# Fitting an antibody to an acidic helical surface

How can an antibody grip a surface rich in glutamate? Carboxylates give up water reluctantly, so a binder must repay them with salt bridges or hydrogen bonds while covering the nonpolar side chains between them. A largely helical site on a NIPSNAP domain-containing protein from Pseudomonas posed this problem. All structures and binding effects here were computed, not measured, and may be mistaken.

Target: MITCHVRYVIDPYQLPAFENYSRQWIRVVTRMGGNHHGYFLPAEGANNIAYCLFSFSNLADYERYRSEAEVDPECVELVTQASEQKFILSYERSFLRPVLV

Starting antibody Fv: VH: QVQLQQPGAELVKPGASVKLSCKASGYTFTSYRMNWVKQRPGQGLEWIGNIRPRYGTTNYNERFKSKATLTVDTSSSTAYMQLSSLTSDDSAVYYCARNDKKYNAIAYWGQGTLVTVSA VL: EIVMTQAAPSVPVTPGESVSISCRSSKSVLLGRRLTRLYWFLQRPGQSPQLLIYRASERASGVPDRFSGSGSGTAFTLRISRVEAEDVGVYYCLQTLEIPYTFGAGTKLELK

The predicted pose of the binder on its target:
């Protein structure tokens, strides 16, 4: 199992837009075969850092998801909204081996 | 069948305003962005802006931000563009054009309205 | 603002021959890894523009396979094989990566 971790730097004045974006991605990743563990938005401390985590069986399955997402109409609309509205300023993606009990 | 119906022509005086209409049919009006595009006679295409009918949110080309105002009436499935303080530079064909989800692109065009600004 | 350049304002062609139309962007129009925000339109005389190509290389529904798009990054080409009389008109490229969306100035295809 491989877990994709994303750290977002977001516009703190556009949190409602980012939250709506997050809810849609949870559903879309799940529809496309991923196990989404949720988005984590600012509550206390820094007001502009968010995280998400989702898993696939391996990197090959993740790559298949990425390739399919590039032509999926829902995914394309979501990335278009983010690009035009600029509520995501930057992000970092990491691939991690989960330790679960 | 997707249709975008625009008036064929508008004759207006300098300094006046005009409100151009684009009546949509054959699809769920609130689900798709509507674009507006200017074409001066014998010249190229210039994107003015777009609107998301469900939310009323707009994007403008900065060059048109003081000239054009985009609105919708969802009850009549009609998009509007108001052009203000008209000059001869505003004489052009104005198209409304709907996005398509498959292409994520401007795919369905009205026939255009010819605006003529004449004293 | 992204500037779209179509260097040739017109291209003469003999029916049955092939032609290529170029478009260059002032910066990459790639969103993410592979979503190229580059489109081609044809405007026939007296008509509204018609979408031909999306994502630089994909034909829109109903567009004949003699039309093909290629290119990446900042350089793009529309190729028309076996040109027909109905292909006469002005060809525009469009980018939608950034607001404002911008068209090239157009390339007129003329029969010799």
């Amino acid at each position: 199992m491989i877990t994709c971790h994303v750290r977002y730097v977001i516009d703190p004045y556009q949190l409602p837009a980012f939250e709506n974006y997050s809810r849609q991605w949870i559903r879309v990743v799940t529809r496309m075969g991923g196990n989404h563990h949720g988005y984590f938005l600012p509550a206390e401390g820094a007001n502009n850092i968010a995280y998400c985590l989702f898993s696939f069986s391996n990197l090959a399955d993740y790559e298949r998801y990425r390739s399919e997402a590039e032509v999926d109409p829902e995914c394309v609309e979501l990335v278009t909204q983010a690009s035009e509205q600029k509520f995501i300023l930057s992000y970092e993606r990491s691939f991690l081996r989960p330790v679960l009990v | 069948q997707v249709q975008l119906q625009q008036p064929g022509a508008e004759l207006v005086k300098p300094g006046a305003s005009v409100k151009l209409s684009c009546k949509a049919s054959g699809y769920t009006f609130t689900s798709y962005r509507m674009n507006w595009v200017k074409q001066r006679p014998g010249q190229g295409l210039e994107w003015i802006g777009n609107i998301r009918p469900r939310y009323g949110t707009t994007n403008y080309n900065e060059r048109f931000k003081s000239k054009a105002t985009l609105t919708v009436d969802t009850s009549s499935s009609t998009a509007y563009m108001q052009l203000s303080s008209l000059t001869s530079d505003d004489s052009a064909v104005y198209y409304c054009a709907r996005n398509d989800k498959k292409y994520n692109a401007i795919a369905y065009w009205g026939q255009g309205t010819l605006v003529t600004v004449s004293a | 603002e992204i500037v779209m350049t179509q260097a040739a304002p017109s291209v003469p062609v003999t029916p049955g021959e092939s032609v290529s139309i170029s478009c260059r962007s002032s910066k990459s129009v790639l969103l993410g890894r592979r979503l190229t925000r580059l489109y081609w339109f044809l405007q026939r005389p007296g008509q509204s523009p018609q979408l031909l190509i999306y994502r630089a290389s994909e034909r829109a529904s109903g567009v004949p396979d003699r039309f093909s798009g290629s290119g990446s990054g900042t350089a793009f080409t529309l190729r028309i094989s076996r040109v027909e009389a109905e292909d006469v008109g002005v060809y525009y490229c469009l980018q939608t990566l950034e607001i404002p969306y911008t068209f090239g100035a157009g390339t007129k295809l003329e029969l010799k």

H: and L: mark the heavy and light chains, each numbered sequentially, and unprefixed residues belong to the target. Each design was compared with its parent, the best design so far.

## 1. L:p.Arg33Lys, L:p.Arg34Leu, L:p.Tyr101Trp

Relative to the starting antibody, these changes made a far poorer predicted binder. Originally, L:Arg33 formed salt bridges with Glu63 and Glu70, L:Arg34 lay against Glu70, and L:Tyr101 hydrogen-bonded to Glu84. The variant could not be placed reliably, so disruption of these contacts was only a plausible cause.

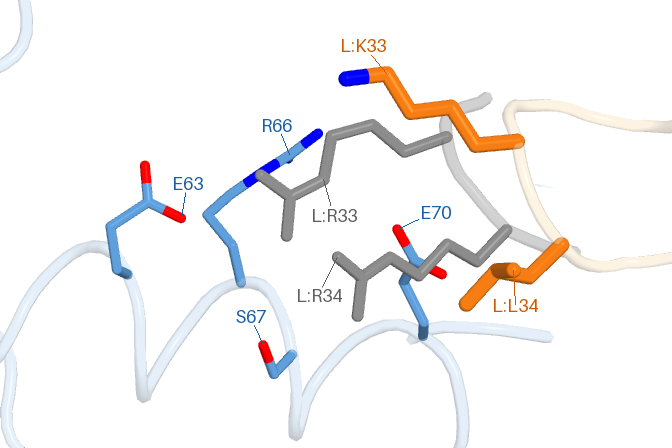
L:p.Arg33Lys and L:p.Arg34Leu near Glu63 and Glu70, with old side chains gray, new ones orange and target residues blue. Here and below, any dashes link polar atoms that lie close in one sampled model; some don't hold up in repeat predictions, and the text doesn't count them.

## 2. L:p.Arg37Leu, L:p.Tyr101Arg

With this pair, predicted affinity worsened sharply. No dependable binding arrangement emerged. Leucine could not reproduce L:Arg37's hydrogen bond to Thr80, and offering Glu84 a positive charge instead of tyrosine did not rescue the design.

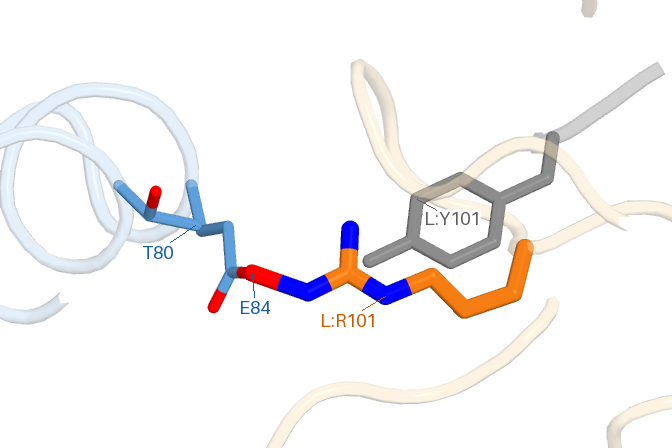
L:p.Tyr101Arg with Thr80 and Glu84.

## 3. H:p.Arg33Tyr, L:p.Arg34His, L:p.Arg55Trp

These changes had no net effect on modelled binding, and the parent stayed. The antibody sat differently, however. H:Tyr33 rested on Arg27, whereas the arginine had paired with Glu77 and Glu84. L:His34 met Glu77 instead of Glu70, and L:Trp55 covered Pro73 and Glu74. New contacts apparently offset those lost.

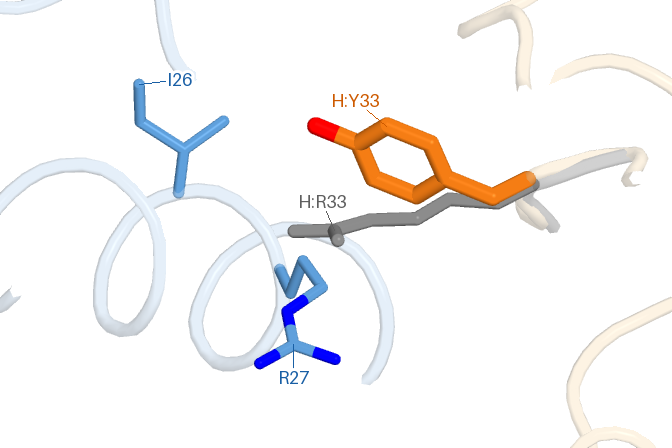
H:p.Arg33Tyr near Ile26 and Arg27, with the old binder overlaid on the new pose.

## 4. L:p.Leu31Phe, L:p.Leu35Lys

Compared with the parent, this pair gave a much weaker predicted binder. L:Leu31 had touched Val79 and Ser83, and L:Leu35 had covered Val76. Placing lysine against a nonpolar patch may have been costly, but the variant's placement was too uncertain to tell.

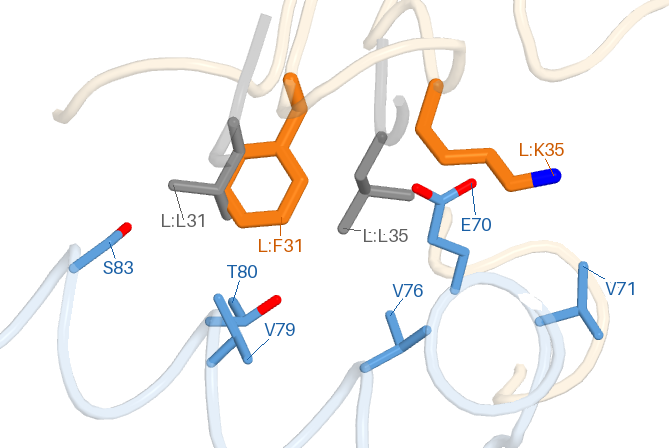
L:p.Leu31Phe and L:p.Leu35Lys near Val76, Val79 and Ser83.

## 5. H:p.Lys101Trp, L:p.Arg34Gln, L:p.Arg37His

Expected affinity fell steeply with these changes. They removed positive side chains that had grazed Pro73, leaned on Glu70 and bonded to Thr80, respectively. Weaker attraction to the acidic surface was a possible reason, although no trustworthy complex was available to inspect.

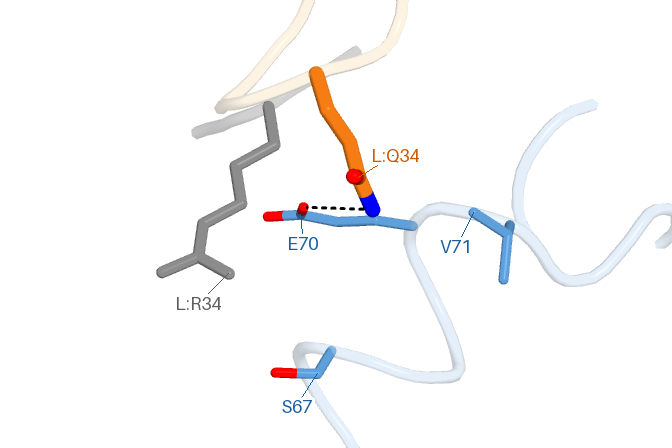
L:p.Arg34Gln with Ser67, Glu70 and Val71.

## 6. L:p.Ile99Leu

This change left predicted binding about the same and was not kept. Leucine lay against Glu84, as isoleucine had. Elsewhere, H:Tyr55 reached Ala17 and H:Thr57 hydrogen-bonded to Gln85, without evident benefit.

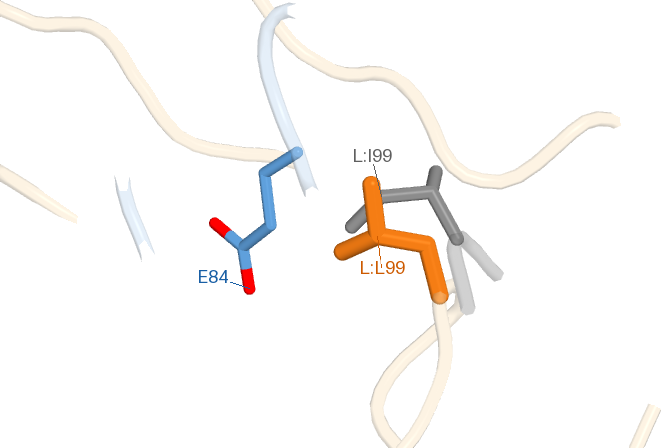
L:p.Ile99Leu beside Glu84.

## 7. L:p.Arg33Asp, L:p.Arg37Tyr

Against the parent, these changes produced a far poorer computed binder. It found no convincing position on the target. Aspartate put negative charge where arginine had paired with Glu63 and Glu70, probably causing repulsion, and the tyrosine may have disturbed the bond to Thr80.

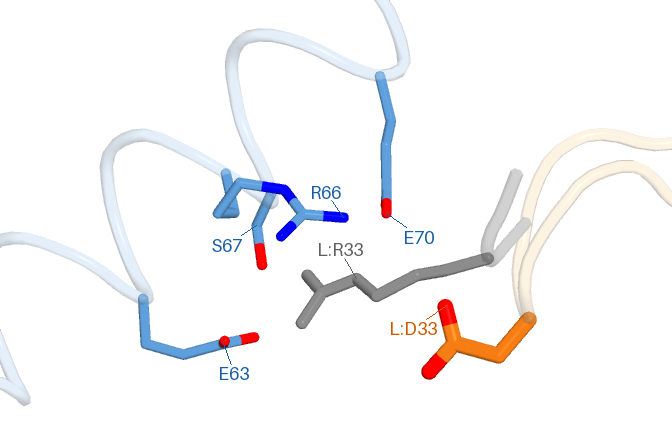
L:p.Arg33Asp near Glu63 and Glu70, with the variant overlaid on the parent's pose.

## 8. L:p.Leu31Phe, L:p.Leu35Gly, L:p.Arg37Lys

Predicted affinity worsened with this set. L:Phe31 covered Val79, Thr80 and Ser83, and L:Lys37 preserved the Thr80 hydrogen bond. However, glycine gave up the Val76 contact, and L:Arg33 lost its salt bridge to Glu63. These losses seemingly outweighed gains elsewhere, including a bridge from H:Arg52 to Glu77.

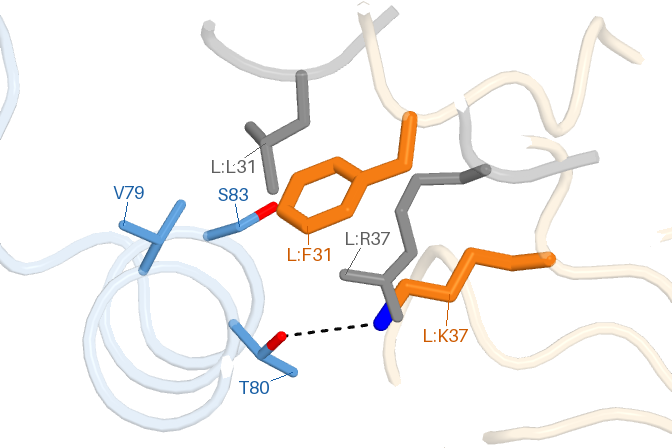
L:p.Leu31Phe and L:p.Arg37Lys with Val79, Thr80 and Ser83.

## 9. H:p.Arg52Tyr, H:p.Lys101Asn

These changes enhanced modelled binding, and the design became the parent. H:Arg52 had only brushed Gln81, whereas tyrosine lay across Gln81, Glu84 and Gln85 and hydrogen-bonded to Glu84. Its ring and hydroxyl plausibly suited these side chains, which have carbon stems and polar tips.

H:Asn101 settled against Glu77, replacing a marginal contact with Pro73. H:Asn50 also gained a hydrogen bond to Glu84, as did H:Tyr55 to the Pro16 backbone. Neither change could be credited alone.

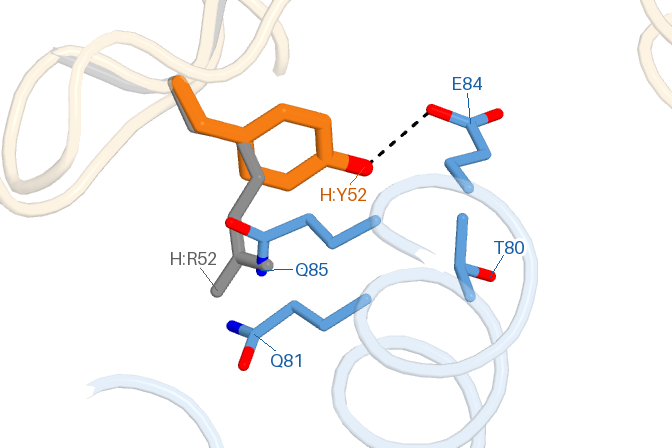
H:p.Arg52Tyr near Gln81, Glu84 and Gln85, with the old binder overlaid on the new pose.

## 10. L:p.Ile99Leu

Relative to the new parent, this change made a better predicted binder and was kept. Both isomers touched Glu84, so the contacts did not explain the gain. The same change had been neutral in design 6, suggesting that the preferred shape depended on its surroundings.

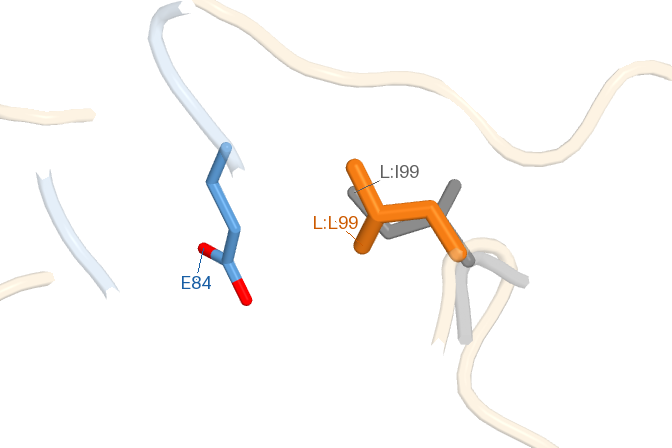
L:p.Ile99Leu next to Glu84.

## 11. L:p.Arg34Phe

With this change, computed affinity declined. In the parent, L:Arg34 hydrogen-bonded to Ser67's side chain and backbone and touched Glu70 and Val71. Phenylalanine still rested on Ser67 and Glu70 but made no hydrogen bonds, suggesting that bulk could not replace arginine's polar reach.

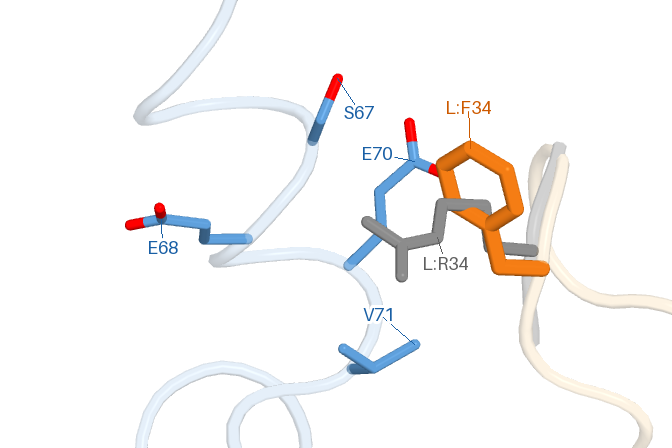
L:p.Arg34Phe with Ser67, Glu70 and Val71.

## 12. H:p.Asn99Val, L:p.Leu31Phe, L:p.Thr36Ser

Stronger predicted binding followed these changes, and all were carried forward. L:Leu31 no longer had a stable contact in the parent, whereas the larger phenylalanine reached Glu70, Val76 and Val79. H:Val99 merely grazed Glu77, and L:Ser36 made no lasting contact.

Meanwhile, L:Leu35 shifted from Val76 to Val71, H:Asn59 bonded to the Glu84 backbone, and H:Asn104 bonded to Glu77. Better coverage of the valines may have helped, but phenylalanine was never tested alone and had also appeared in designs 4 and 8.

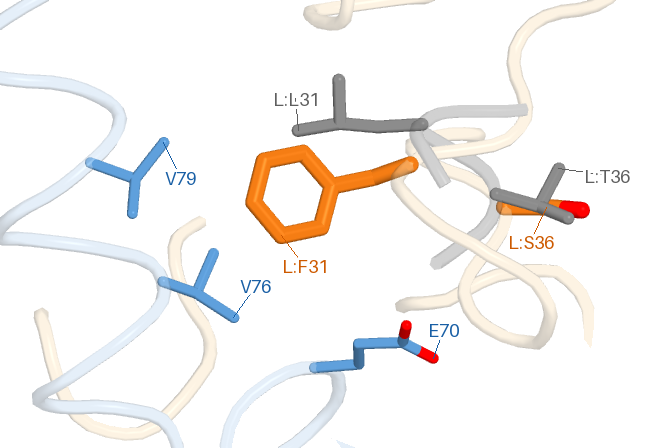
L:p.Leu31Phe and L:p.Thr36Ser with Glu70, Val76 and Val79.

## 13. H:p.Asn50Leu, L:p.Glu58Asn

This pair made a binder predicted to equal the parent, which remained in place. H:Leu50 exchanged a hydrogen bond to Glu84 for a glancing touch, while neither L:Glu58 nor its replacement engaged the target. That bond therefore seemed dispensable.

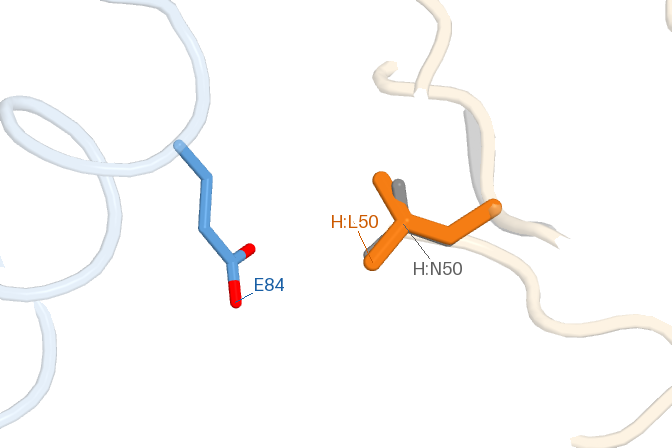
H:p.Asn50Leu beside Glu84.

## 14. L:p.Leu97Val

Predicted affinity was maintained, and the change was not adopted. Neither side chain held a steady contact with the target, consistent with the neutral result.

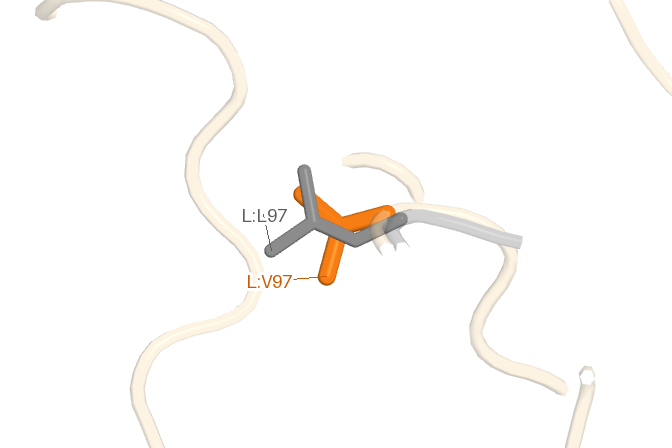
L:p.Leu97Val, with no target residue near enough to draw.

## 15. H:p.Arg33His, L:p.Gly32Leu, L:p.Tyr101Trp

These changes severely impaired modelled binding. No reliable complex emerged, leaving the cause open. Mostly neutral histidine was unlikely to sustain arginine's salt bridges to Glu77 and Glu84, tryptophan lacked tyrosine's hydroxyl for Glu84, and leucine may have crowded the loop near Glu70.

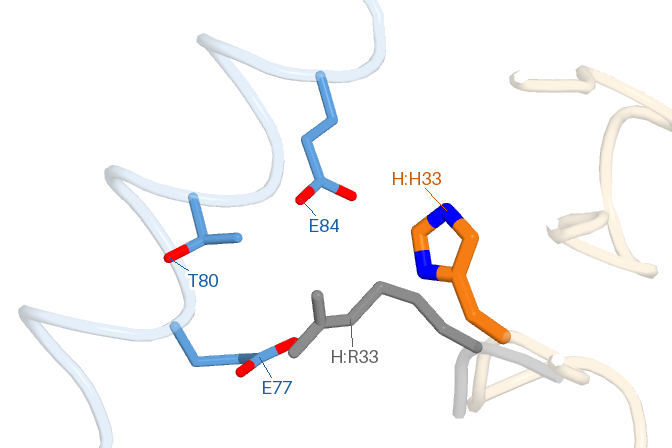
H:p.Arg33His near Glu77 and Glu84, with the variant overlaid on the parent's pose.

## 16. H:p.Tyr52Arg, L:p.Arg34Asn

Relative to the parent, this pair made a poorer predicted binder. H:Arg52 formed a salt bridge with Glu84 but lost tyrosine's packing there, and H:Asn50's bond to Glu84 disappeared. The shorter L:Asn34 let go of Ser67 and Val71. A new salt bridge apparently could not repay the combined losses.

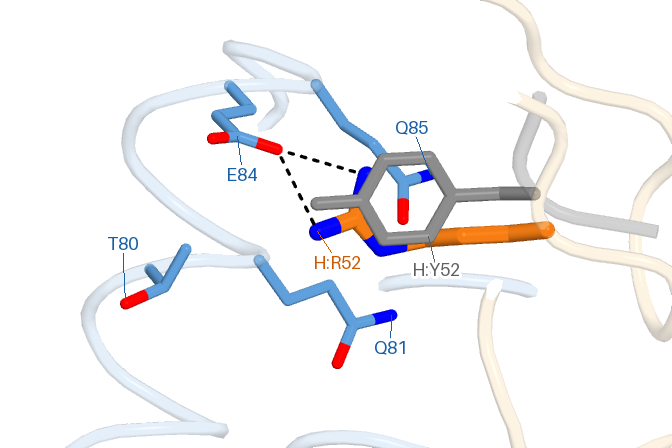
H:p.Tyr52Arg with Gln81, Glu84 and Gln85.

## 17. H:p.Asn50Leu, H:p.Asn104Ser, L:p.Thr96Gly

Expected affinity improved with this set, which became the parent. H:Leu50 now pressed against Glu84, as did H:Arg33. H:Ser104 kept the hydrogen bond to Glu77 but gave up Pro73 and Val76, and L:Gly96, like the threonine, had no stable target contact.

Smaller side chains may have let the loops settle closer around Glu84, since H:Leu50 had brought no gain in design 13. With contacts also lost at Pro16 and Gln85, that explanation remained tentative.

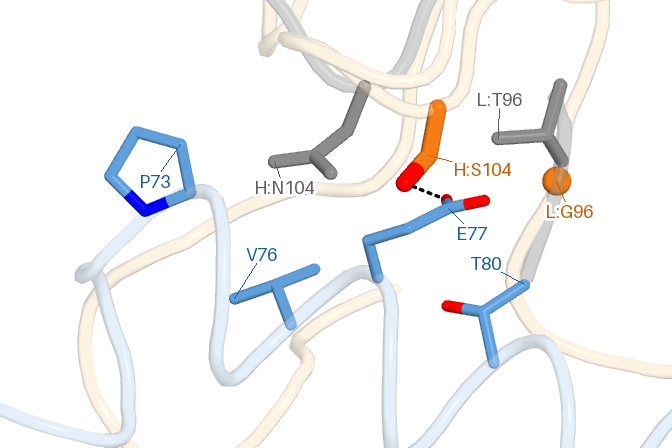
H:p.Asn104Ser and L:p.Thr96Gly with Pro73, Val76, Glu77 and Thr80.

## 18. L:p.Arg37Met, L:p.Leu97Val

These changes had no net effect on predicted binding and were not kept. Methionine traded the Thr80 hydrogen bond for contact with Val76. L:Leu35 also regained Val76, and L:Arg34 formed a salt bridge with Glu70, perhaps compensating for the lost bond.

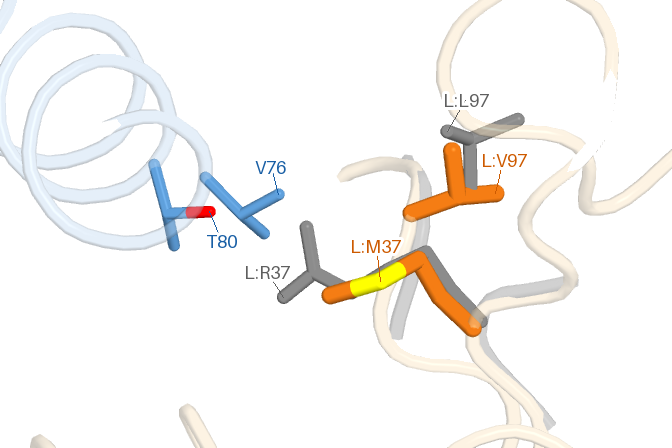
L:p.Arg37Met and L:p.Leu97Val with Val76 and Thr80.

## What this target wanted

Design 17 was the best overall, with far better predicted binding than the start and a confidently modelled interface. It combined its own changes with those of designs 9, 10 and 12.

Final antibody Fv: VH: QVQLQQPGAELVKPGASVKLSCKASGYTFTSYRMNWVKQRPGQGLEWIGLIYPRYGTTNYNERFKSKATLTVDTSSSTAYMQLSSLTSDDSAVYYCARVDNKYSAIAYWGQGTLVTVSA VL: EIVMTQAAPSVPVTPGESVSISCRSSKSVLFGRRLSRLYWFLQRPGQSPQLLIYRASERASGVPDRFSGSGSGTAFTLRISRVEAEDVGVYYCLQGLELPYTFGAGTKLELK

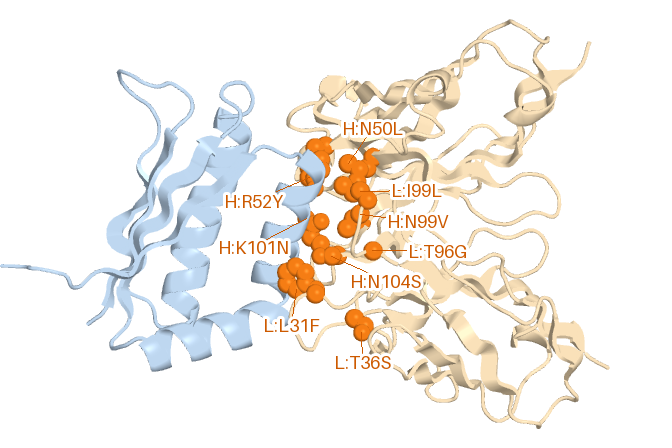
The final complex, with the target pale blue, the binder pale orange and side chains that differ from the start as orange spheres.

The predictions favored arginines facing the glutamates, with H:Arg33 at Glu77 and Glu84, and L:Arg33 at Glu63 and Glu70. A long hydrogen-bond donor, L:Arg34, suited Ser67. Around Glu84, they favored tyrosines that both packed and hydrogen-bonded (H:Tyr52 and L:Tyr101), accompanied by aliphatic side chains (H:Leu50 and L:Leu99). Nonpolar L:Phe31 and L:Leu35 covered the patch formed by Val71, Val76 and Val79, while small polar H:Asn101 and H:Ser104 met Glu77. L:Arg37's bond to Thr80 appeared exchangeable for packing.

They argued against replacing L:Arg34 with phenylalanine. Less directly, because the changes came in groups, they disfavored an acid in place of L:Arg33, histidine for H:Arg33, lysine or glycine for L:Leu35, and tryptophan or arginine for L:Tyr101. Overall, the predictions favored keeping well-placed positive charges and building close packing around them.